# A nanobody against the Pelle death domain

An alanine, with only a methyl group for a side chain, sits on a target helix where several binder side chains converge. The target is the death domain of Pelle from Drosophila melanogaster, and the binder is a nanobody (VHH).

Target sequence: GSHMSHLDNTMAIRLLPLPVRAQLCAHLDALDVWQQLATAVKLYPDQVEQISSQKQRGRSASNEFLNIWGGQYNHTVQTLFALFKKLKLHNAMRLIKDYVSEDLHKYI

Starting nanobody: QVQLQESGGGLVQPGGSLRLSCAASGTGFLSLDVGWYRQAPGKERELVASIHGGIIELYAESVEGRFTISRDNVKNTLYLQMNSLKPEDTAMYYCRDFISGSWGQGTQVTVSS

In silico complex, binder last:
């Protein structure tokens, strides 16, 4: 397993503090961008259906995306930050900036 | 710690191209979070291009559309393809593995007529 730190090193997505994760998911759900996220990381069709099914049940699509994609060892908060930059989701970047390398802050 | 060695720098005319390589040596492997930095004389080292999670590429605005970062996991090597080079691209170029914190020793790129 990895050893994670929230300073300038990578942190596993599952280790994001619950208030930060809740705020992030609320923000992303309000923008309704889960399909853009799924497309950008090339989720398999069955993974996309899994997220869609949770959304149809009234649950957070963004949280399910983070469960599925963020459950992989090498998908870290820094990887998520880079994904947000690619999709021009600057407020989402601000929500998690303290958990990524400071060298990436210039992309906000 | 992974040890990183850059190569492929040199002198090139404006408009030319170079491909930089960063080989991981010994028993170390490149992580999924890697990048290229550059440092021009009198300036701070700046991140130029990076790959995150093995798939998400980011570029500094000054090089977007001209530079391409890539990796070859079989060769354990990170690349930077630099096209349409300009004099302002002149710098020492370094690779970095964000997970290990390792840096290469650098390779000089000089763009001059």
């Amino acid at each position: 397993g990895s050893h994670m730190s929230h300073l300038d090193n990578t942190m596993a997505i599952r280790l994001l503090p619950l208030p930060v994760r809740a705020q992030l998911c609320a923000h992303l759900d309000a923008l309704d961008v889960w399909q853009q996220l799924a497309t950008a990381v090339k989720l398999y069709p069955d993974q996309v259906e899994q997220i869609s099914s949770q959304k149809q049940r009234g649950r957070s699509a963004s949280n399910e995306f983070l469960n599925i994609w963020g459950g992989q060892y090498n998908h870290t908060v820094q990887t998520l930050f880079a994904l947000f930059k690619k999709l021009k989701l600057h407020n989402a970047m601000r929500l998690i900036k303290d958990y990524v390398s400071e060298d990436l802050h210039k992309y906000i | 710690q992974v040890q990183l060695q850059e190569s492929g720098g040199g002198l090139v005319q404006p408009g030319g191209s170079l491909r930089l390589s960063c080989a991981a040596s010994g028993t170390g492997f490149l992580s999924l979070d890697v990048g290229w930095y550059r440092q021009a004389p009198g300036k701070e080292r700046e991140l130029v291009a990076s790959i995150h999670g093995g798939i998400i590429e980011l570029y500094a605005e000054s090089v977007e559309g001209r530079f391409t970062i890539s990796r070859d996991n079989v060769k354990n090597t990170l690349y930077l393809q630099m096209n349409s080079l300009k004099p302002e691209d002149t710098a020492m170029y370094y690779c970095r593995d964000f997970i290990s914190g390792s840096w290469g020793q650098g390779t000089q790129v000089t763009v001059s007529s």

Every structure and outcome here is a computational prediction, with no laboratory measurement behind it. Numbering runs sequentially along each chain, without an antibody scheme.

That alanine is the target's Ala82, and the binder's His52, Ile56 and Leu58, all in CDR2, pack around it. CDR1 lies near the target's Asn74 and Gln78, CDR3 reaches Thr10 and Asp103, and the framework meets Asp103 and Tyr107. Each variant carries substitutions in the binder and is compared with the baseline, the best design so far.

## Around the target's Gln78, Thr79 and Ala82

Introduce aspartate 33 to threonine in CDR1 with phenylalanine 98 to tyrosine in CDR3, and what you get is a large decline in predicted binding. In the baseline, Asp33 hydrogen-bonds to the target's Gln78, while Phe98 only grazes the target. The variant cannot be placed reliably, and neither substitution can be blamed separately.

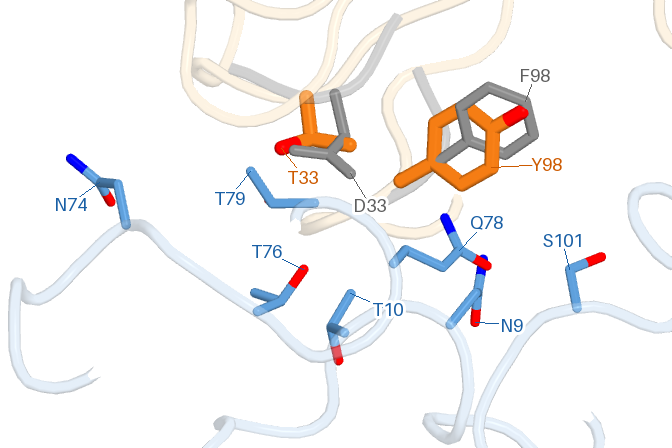
Aspartate 33 to threonine and phenylalanine 98 to tyrosine near the target's Asn9, Gln78 and Ser101, with old side chains gray, new ones orange and target residues blue. Dashes in these pictures mark polar contacts in a single prediction; the description keeps to bonds found in a majority of the models.

Set glycine 53 to phenylalanine plus glutamate 57 to glutamine, both in CDR2, against the baseline, and the variant is predicted to bind far more weakly. Gly53 hydrogen-bonds through its backbone to the target's Thr79, whereas Glu57 merely brushes Lys86. No dependable binding geometry emerges. A ring may not fit where the backbone approaches so closely, though the pairing leaves this unproven.

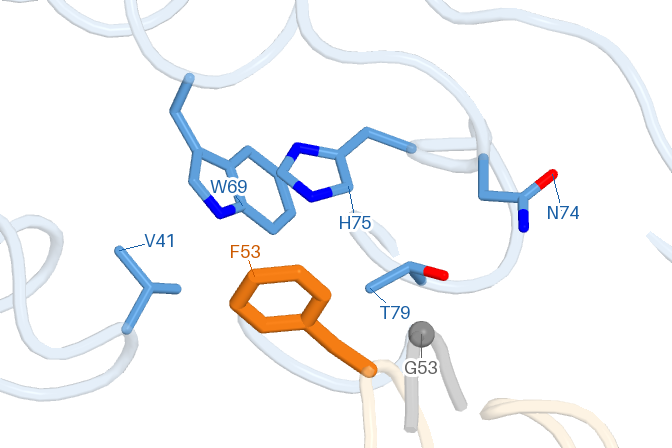
Glycine 53 to phenylalanine beside the target's Trp69, His75 and Thr79.

As a variant of the baseline, isoleucine 56 to tyrosine is predicted to be a weaker binder. Ile56 rests on the target's Ala82 and Leu83. Tyrosine keeps Leu83 and reaches Thr79 and Lys86, but leaves Ala82. Elsewhere contacts rearrange, and the salt bridge from the binder's Arg96 to Asp103 is lost. The flat ring probably fits this patch less snugly.

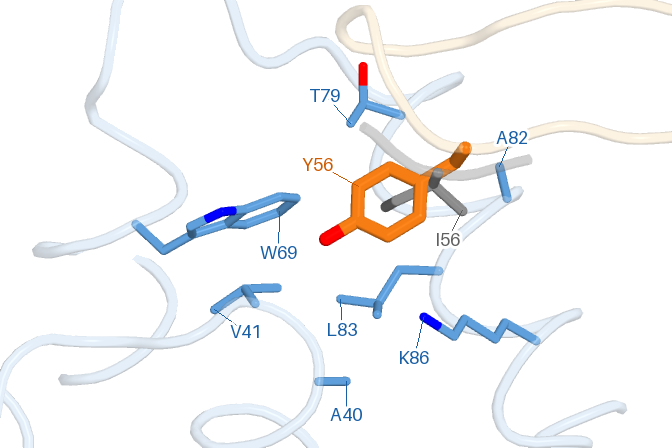
Isoleucine 56 to tyrosine among the target's Thr79, Ala82, Leu83 and Lys86.

Leucine 58 to tryptophan brings a large loss of predicted affinity. Leu58 nestles against the target's Ala82, Lys85 and Tyr107, and with tryptophan the complex has no trustworthy arrangement. The indole may simply be too big for that space.

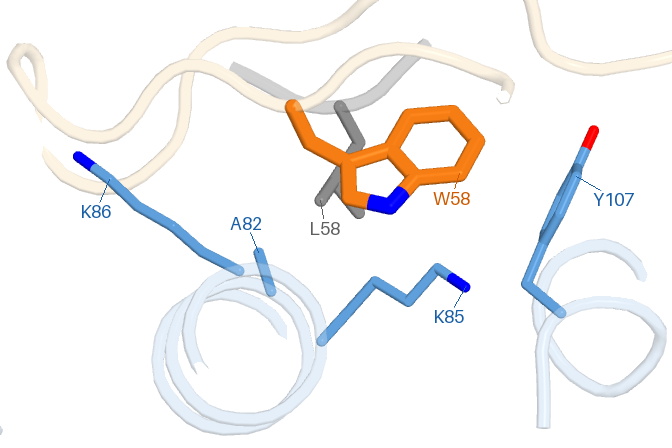
Leucine 58 to tryptophan with the target's Ala82, Lys85 and Tyr107.

For glycine 53 to aspartate, we'd expect binding to be much weaker than the baseline's. Aspartate hydrogen-bonds to the target's His75 and packs against His75 and Thr79, and the binder's Ser50 gains a bond to Tyr107. However, the backbone bond to Thr79 disappears. Taken with the phenylalanine variant, this suggests that position 53 needs glycine's close approach more than extra contacts.

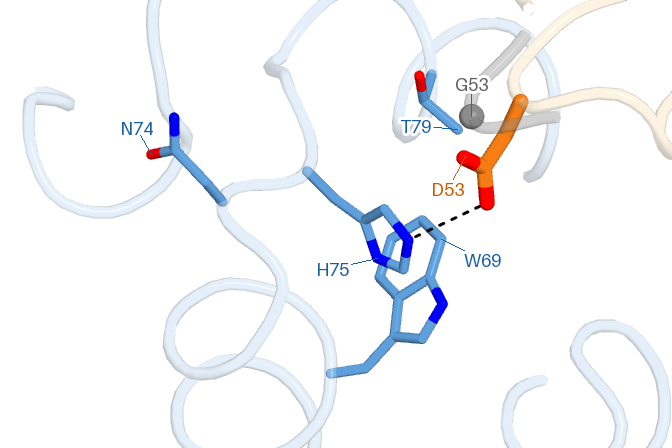
Glycine 53 to aspartate next to the target's His75 and Thr79.

The histidine 52 to phenylalanine variant is modelled as binding the target far better. Both rings lie against the target's Gln78, Thr79, Ala82 and Leu104, so the likely difference is chemical: phenylalanine covers this surface without burying polar nitrogens. The binder also gains hydrogen bonds from Asp33 to Thr76 and from the Ala60 backbone to Tyr107. It gives up the Arg96 salt bridge, along with Leu32's packing on Asn74 and Leu47's on Tyr107. This variant becomes the baseline.

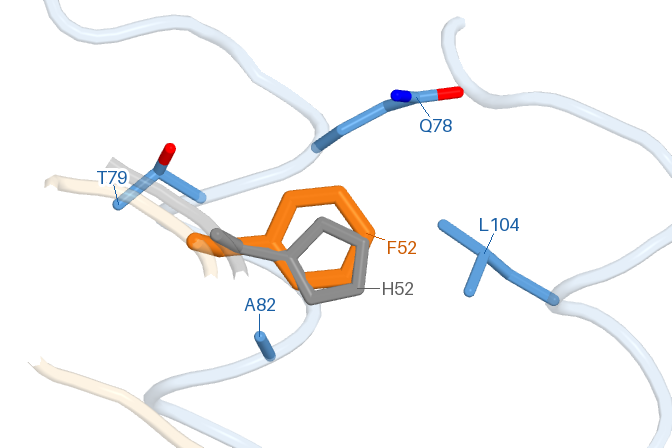
Histidine 52 to phenylalanine against the target's Gln78, Thr79, Ala82 and Leu104.

## The target's Leu83, Thr10 and Tyr73

Introduce isoleucine 56 to leucine with arginine 96 to lysine in CDR3, and predicted binding declines. In this baseline Ile56 touches the target's Lys86 as well as Ala82 and Leu83, and leucine drops the Lys86 contact. Arg96 only skims Asp103, while lysine finds no lasting partner. Either substitution could be responsible.

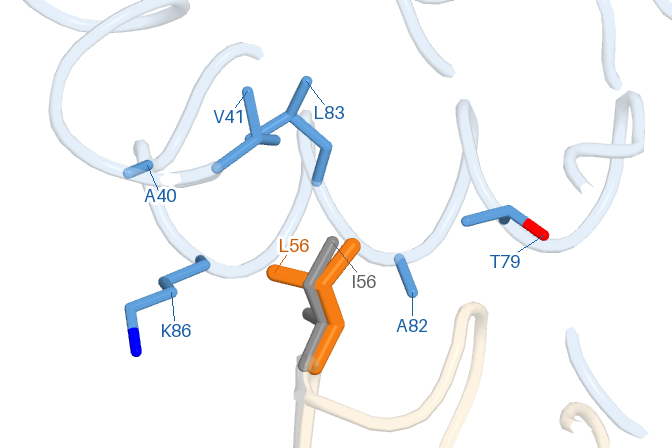
Isoleucine 56 to leucine near the target's Ala82, Leu83 and Lys86.

So, isoleucine 99 to glutamate versus the baseline: the variant is predicted to bind more weakly. This CDR3 isoleucine packs against the target's Thr10, whereas glutamate makes only glancing contact with Leu7 and Thr10. The binder's Ala60 also loses its bond to Tyr107. A carboxylate, which prefers water, is probably a poor replacement for this small nonpolar contact.

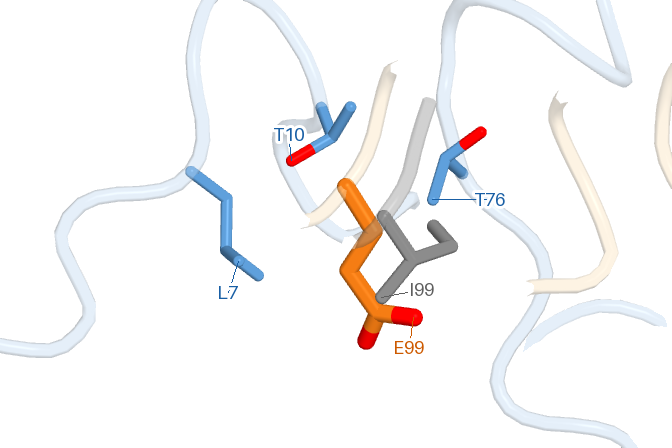
Isoleucine 99 to glutamate beside the target's Leu7 and Thr10.

With leucine 32 to tyrosine in CDR1, the nanobody is a weaker predicted binder than the baseline. Leucine hardly reaches the target's Tyr73, while tyrosine hydrogen-bonds to it and packs against Tyr73 and Asn74. The Arg96 salt bridge returns too. Yet the binder loses Asp33's bond to Thr79, Ile55's packing on Val41 and Ala60's bond to Tyr107. In this setting, the local gain seems to cost more elsewhere.

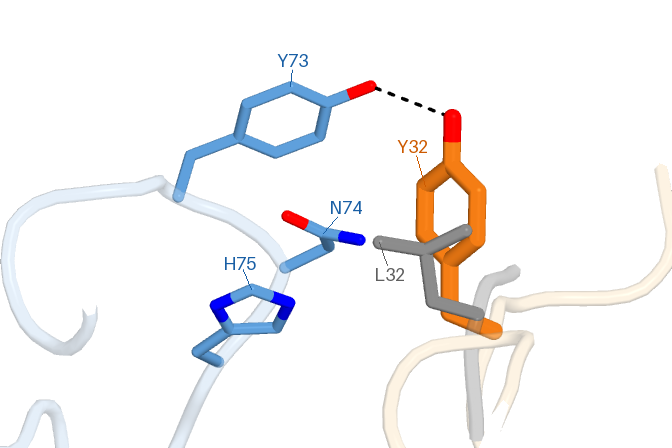
Leucine 32 to tyrosine at the target's Tyr73 and Asn74.

Isoleucine 56 to valine gives a steep loss of predicted affinity. The shorter side chain keeps the target's Ala82 and Leu83 but misses Lys86, and the nanobody shifts position. The binder's backbone bond to Tyr107 passes from Ala60 to Leu47, and the Arg96 salt bridge forms. Since larger, smaller and differently branched residues all appear in weaker variants, isoleucine's exact shape probably matters.

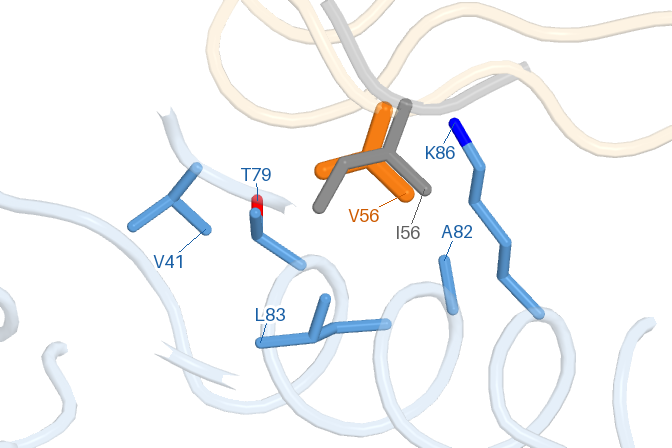
Isoleucine 56 to valine with the target's Ala82, Leu83 and Lys86.

## The target's Thr76 loop and neighboring helices

For aspartate 33 to glutamate together with isoleucine 55 to tyrosine in CDR2, we'd expect stronger binding than the baseline's. Asp33 hydrogen-bonds to the target's Thr76 and Thr79. The longer glutamate bonds to Thr76 and Gln78 and also packs on Thr76. Tyr55 trades isoleucine's contact with Val41 for hydrogen bonds to Trp69 and His75, and the binder's Leu32 settles back onto Asn74. Longer reach to polar partners plausibly helps, but the credit cannot be divided. Both substitutions enter the baseline.

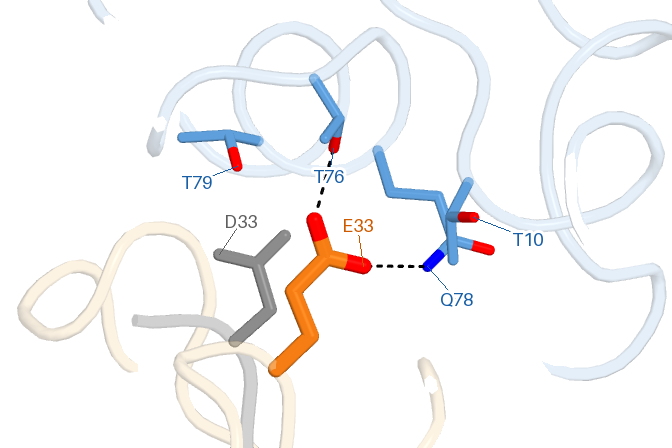
Aspartate 33 to glutamate near the target's Thr76, Gln78 and Thr79.

The leucine 58 to tyrosine variant is predicted to bind far worse. Leucine here contacts the target's Ala82, Lys85, Lys86 and Tyr107, and tyrosine leaves the docking uncertain. This echoes tryptophan and suggests that the space does not accommodate large rings.

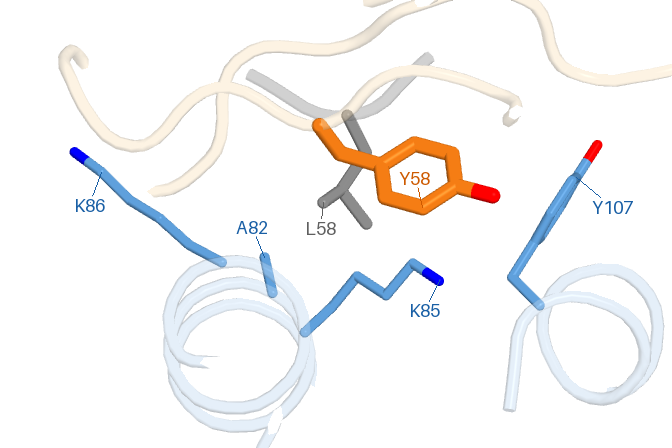
Leucine 58 to tyrosine among the target's Ala82, Lys85, Lys86 and Tyr107.

Introduce phenylalanine 52 to tryptophan and you get essentially no shift in predicted binding. Tryptophan covers the same target residues: Gln78, Thr79, Ala82 and Leu104. There seems to be room for a larger ring but no reward for it, so phenylalanine stays.

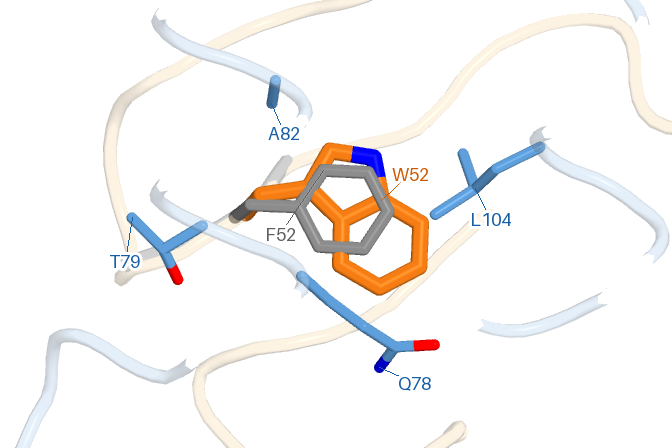
Phenylalanine 52 to tryptophan over the target's Gln78, Thr79, Ala82 and Leu104.

Compare leucine 32 to serine with the baseline, and the two are predicted to bind about equally. Leucine leans on the target's Asn74, while serine makes no consistent contact. Leucine's packing therefore appears to contribute little, and the baseline is unchanged.

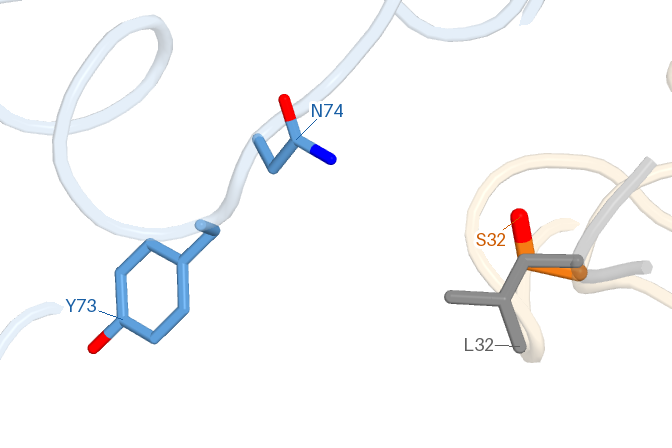
Leucine 32 to serine by the target's Tyr73 and Asn74.

As a variant of the present baseline, leucine 32 to tyrosine is a stronger predicted binder. Where leucine touches only the target's Asn74, tyrosine again adds packing and a hydrogen bond to Tyr73, this time without losses elsewhere. The baseline now carries Glu33 and Tyr55, which may let the ring settle without disturbing other contacts. A substitution's value can thus depend on its surroundings. Tyr32 is carried forward.

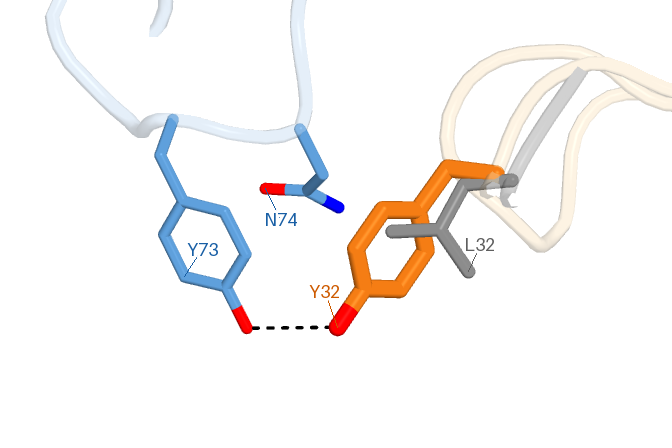
Leucine 32 to tyrosine alongside the target's Tyr73 and Asn74.

Isoleucine 99 to valine leaves predicted affinity about level. Unlike glutamate, valine preserves the packing against the target's Thr10, so a modest nonpolar side chain appears sufficient. The baseline keeps isoleucine.

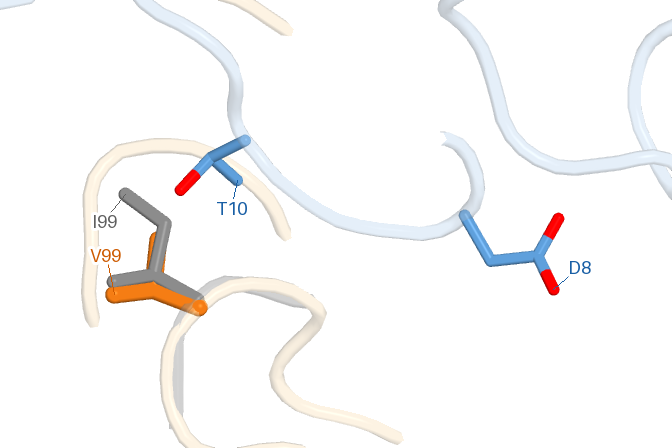
Isoleucine 99 to valine near the target's Asp8 and Thr10.

For phenylalanine 52 to threonine with tyrosine 59 to histidine, both in CDR2, we'd expect much weaker binding than the baseline's. Threonine hydrogen-bonds to and packs on the target's Thr79 but abandons Gln78, Ala82 and Leu104. His59 loses tyrosine's faint contact with Tyr107. The nanobody moves, breaking Tyr32's bond to Tyr73 and loosening Glu33 from Thr76 and Gln78. Removing the ring at 52 is the likelier cause, although it is not tested alone.

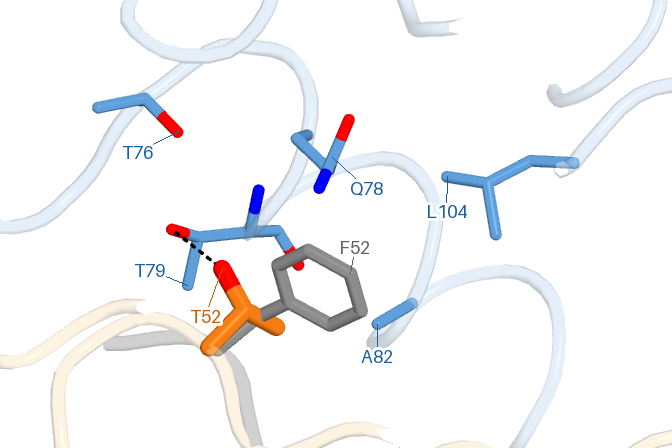
Phenylalanine 52 to threonine with the target's Gln78, Thr79, Ala82 and Leu104.

## The whole interface

The best design overall carries Tyr32, Glu33, Phe52 and Tyr55, and is predicted to bind far better than the starting nanobody, with a confidently modelled interface.

Final nanobody: QVQLQESGGGLVQPGGSLRLSCAASGTGFLSYEVGWYRQAPGKERELVASIFGGYIELYAESVEGRFTISRDNVKNTLYLQMNSLKPEDTAMYYCRDFISGSWGQGTQVTVSS

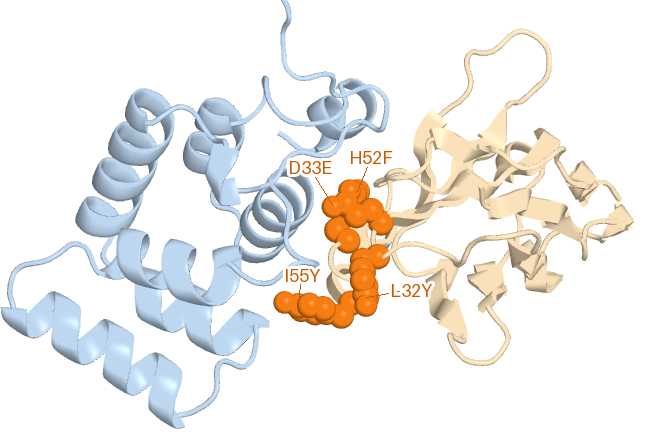
The whole final complex, with the target pale blue, the binder pale orange and side chains that differ from the start as orange spheres.

The predictions favor a closely fitted CDR2 around the target's Thr79 and Ala82. Binder position 52 wants a nonpolar aromatic ring, with phenylalanine and tryptophan about equal. Position 53 favors glycine, whose backbone bonds to the target's Asn74 and Thr79. Isoleucine suits position 56, against Ala82, Leu83 and Lys86, and leucine suits 58, against Ala82, Lys85 and Tyr107.

Around this core, the predictions favor long side chains that can hydrogen-bond. The binder's Glu33 and Tyr55, supported only as a pair, reach the target's Thr76, Gln78 and Thr79, and its Trp69 and His75, respectively. Tyr32 helps at the target's Tyr73 once that pair is present. Position 99 takes isoleucine or valine against Thr10. The binder's Tyr37 and Arg96 hold Asp103, although the salt bridge does not track the outcomes.

The changes to avoid, as far as the predictions go, are a side chain at 53, reshaping 56, large rings at 58, a carboxylate at 99 and probably a small polar residue at 52.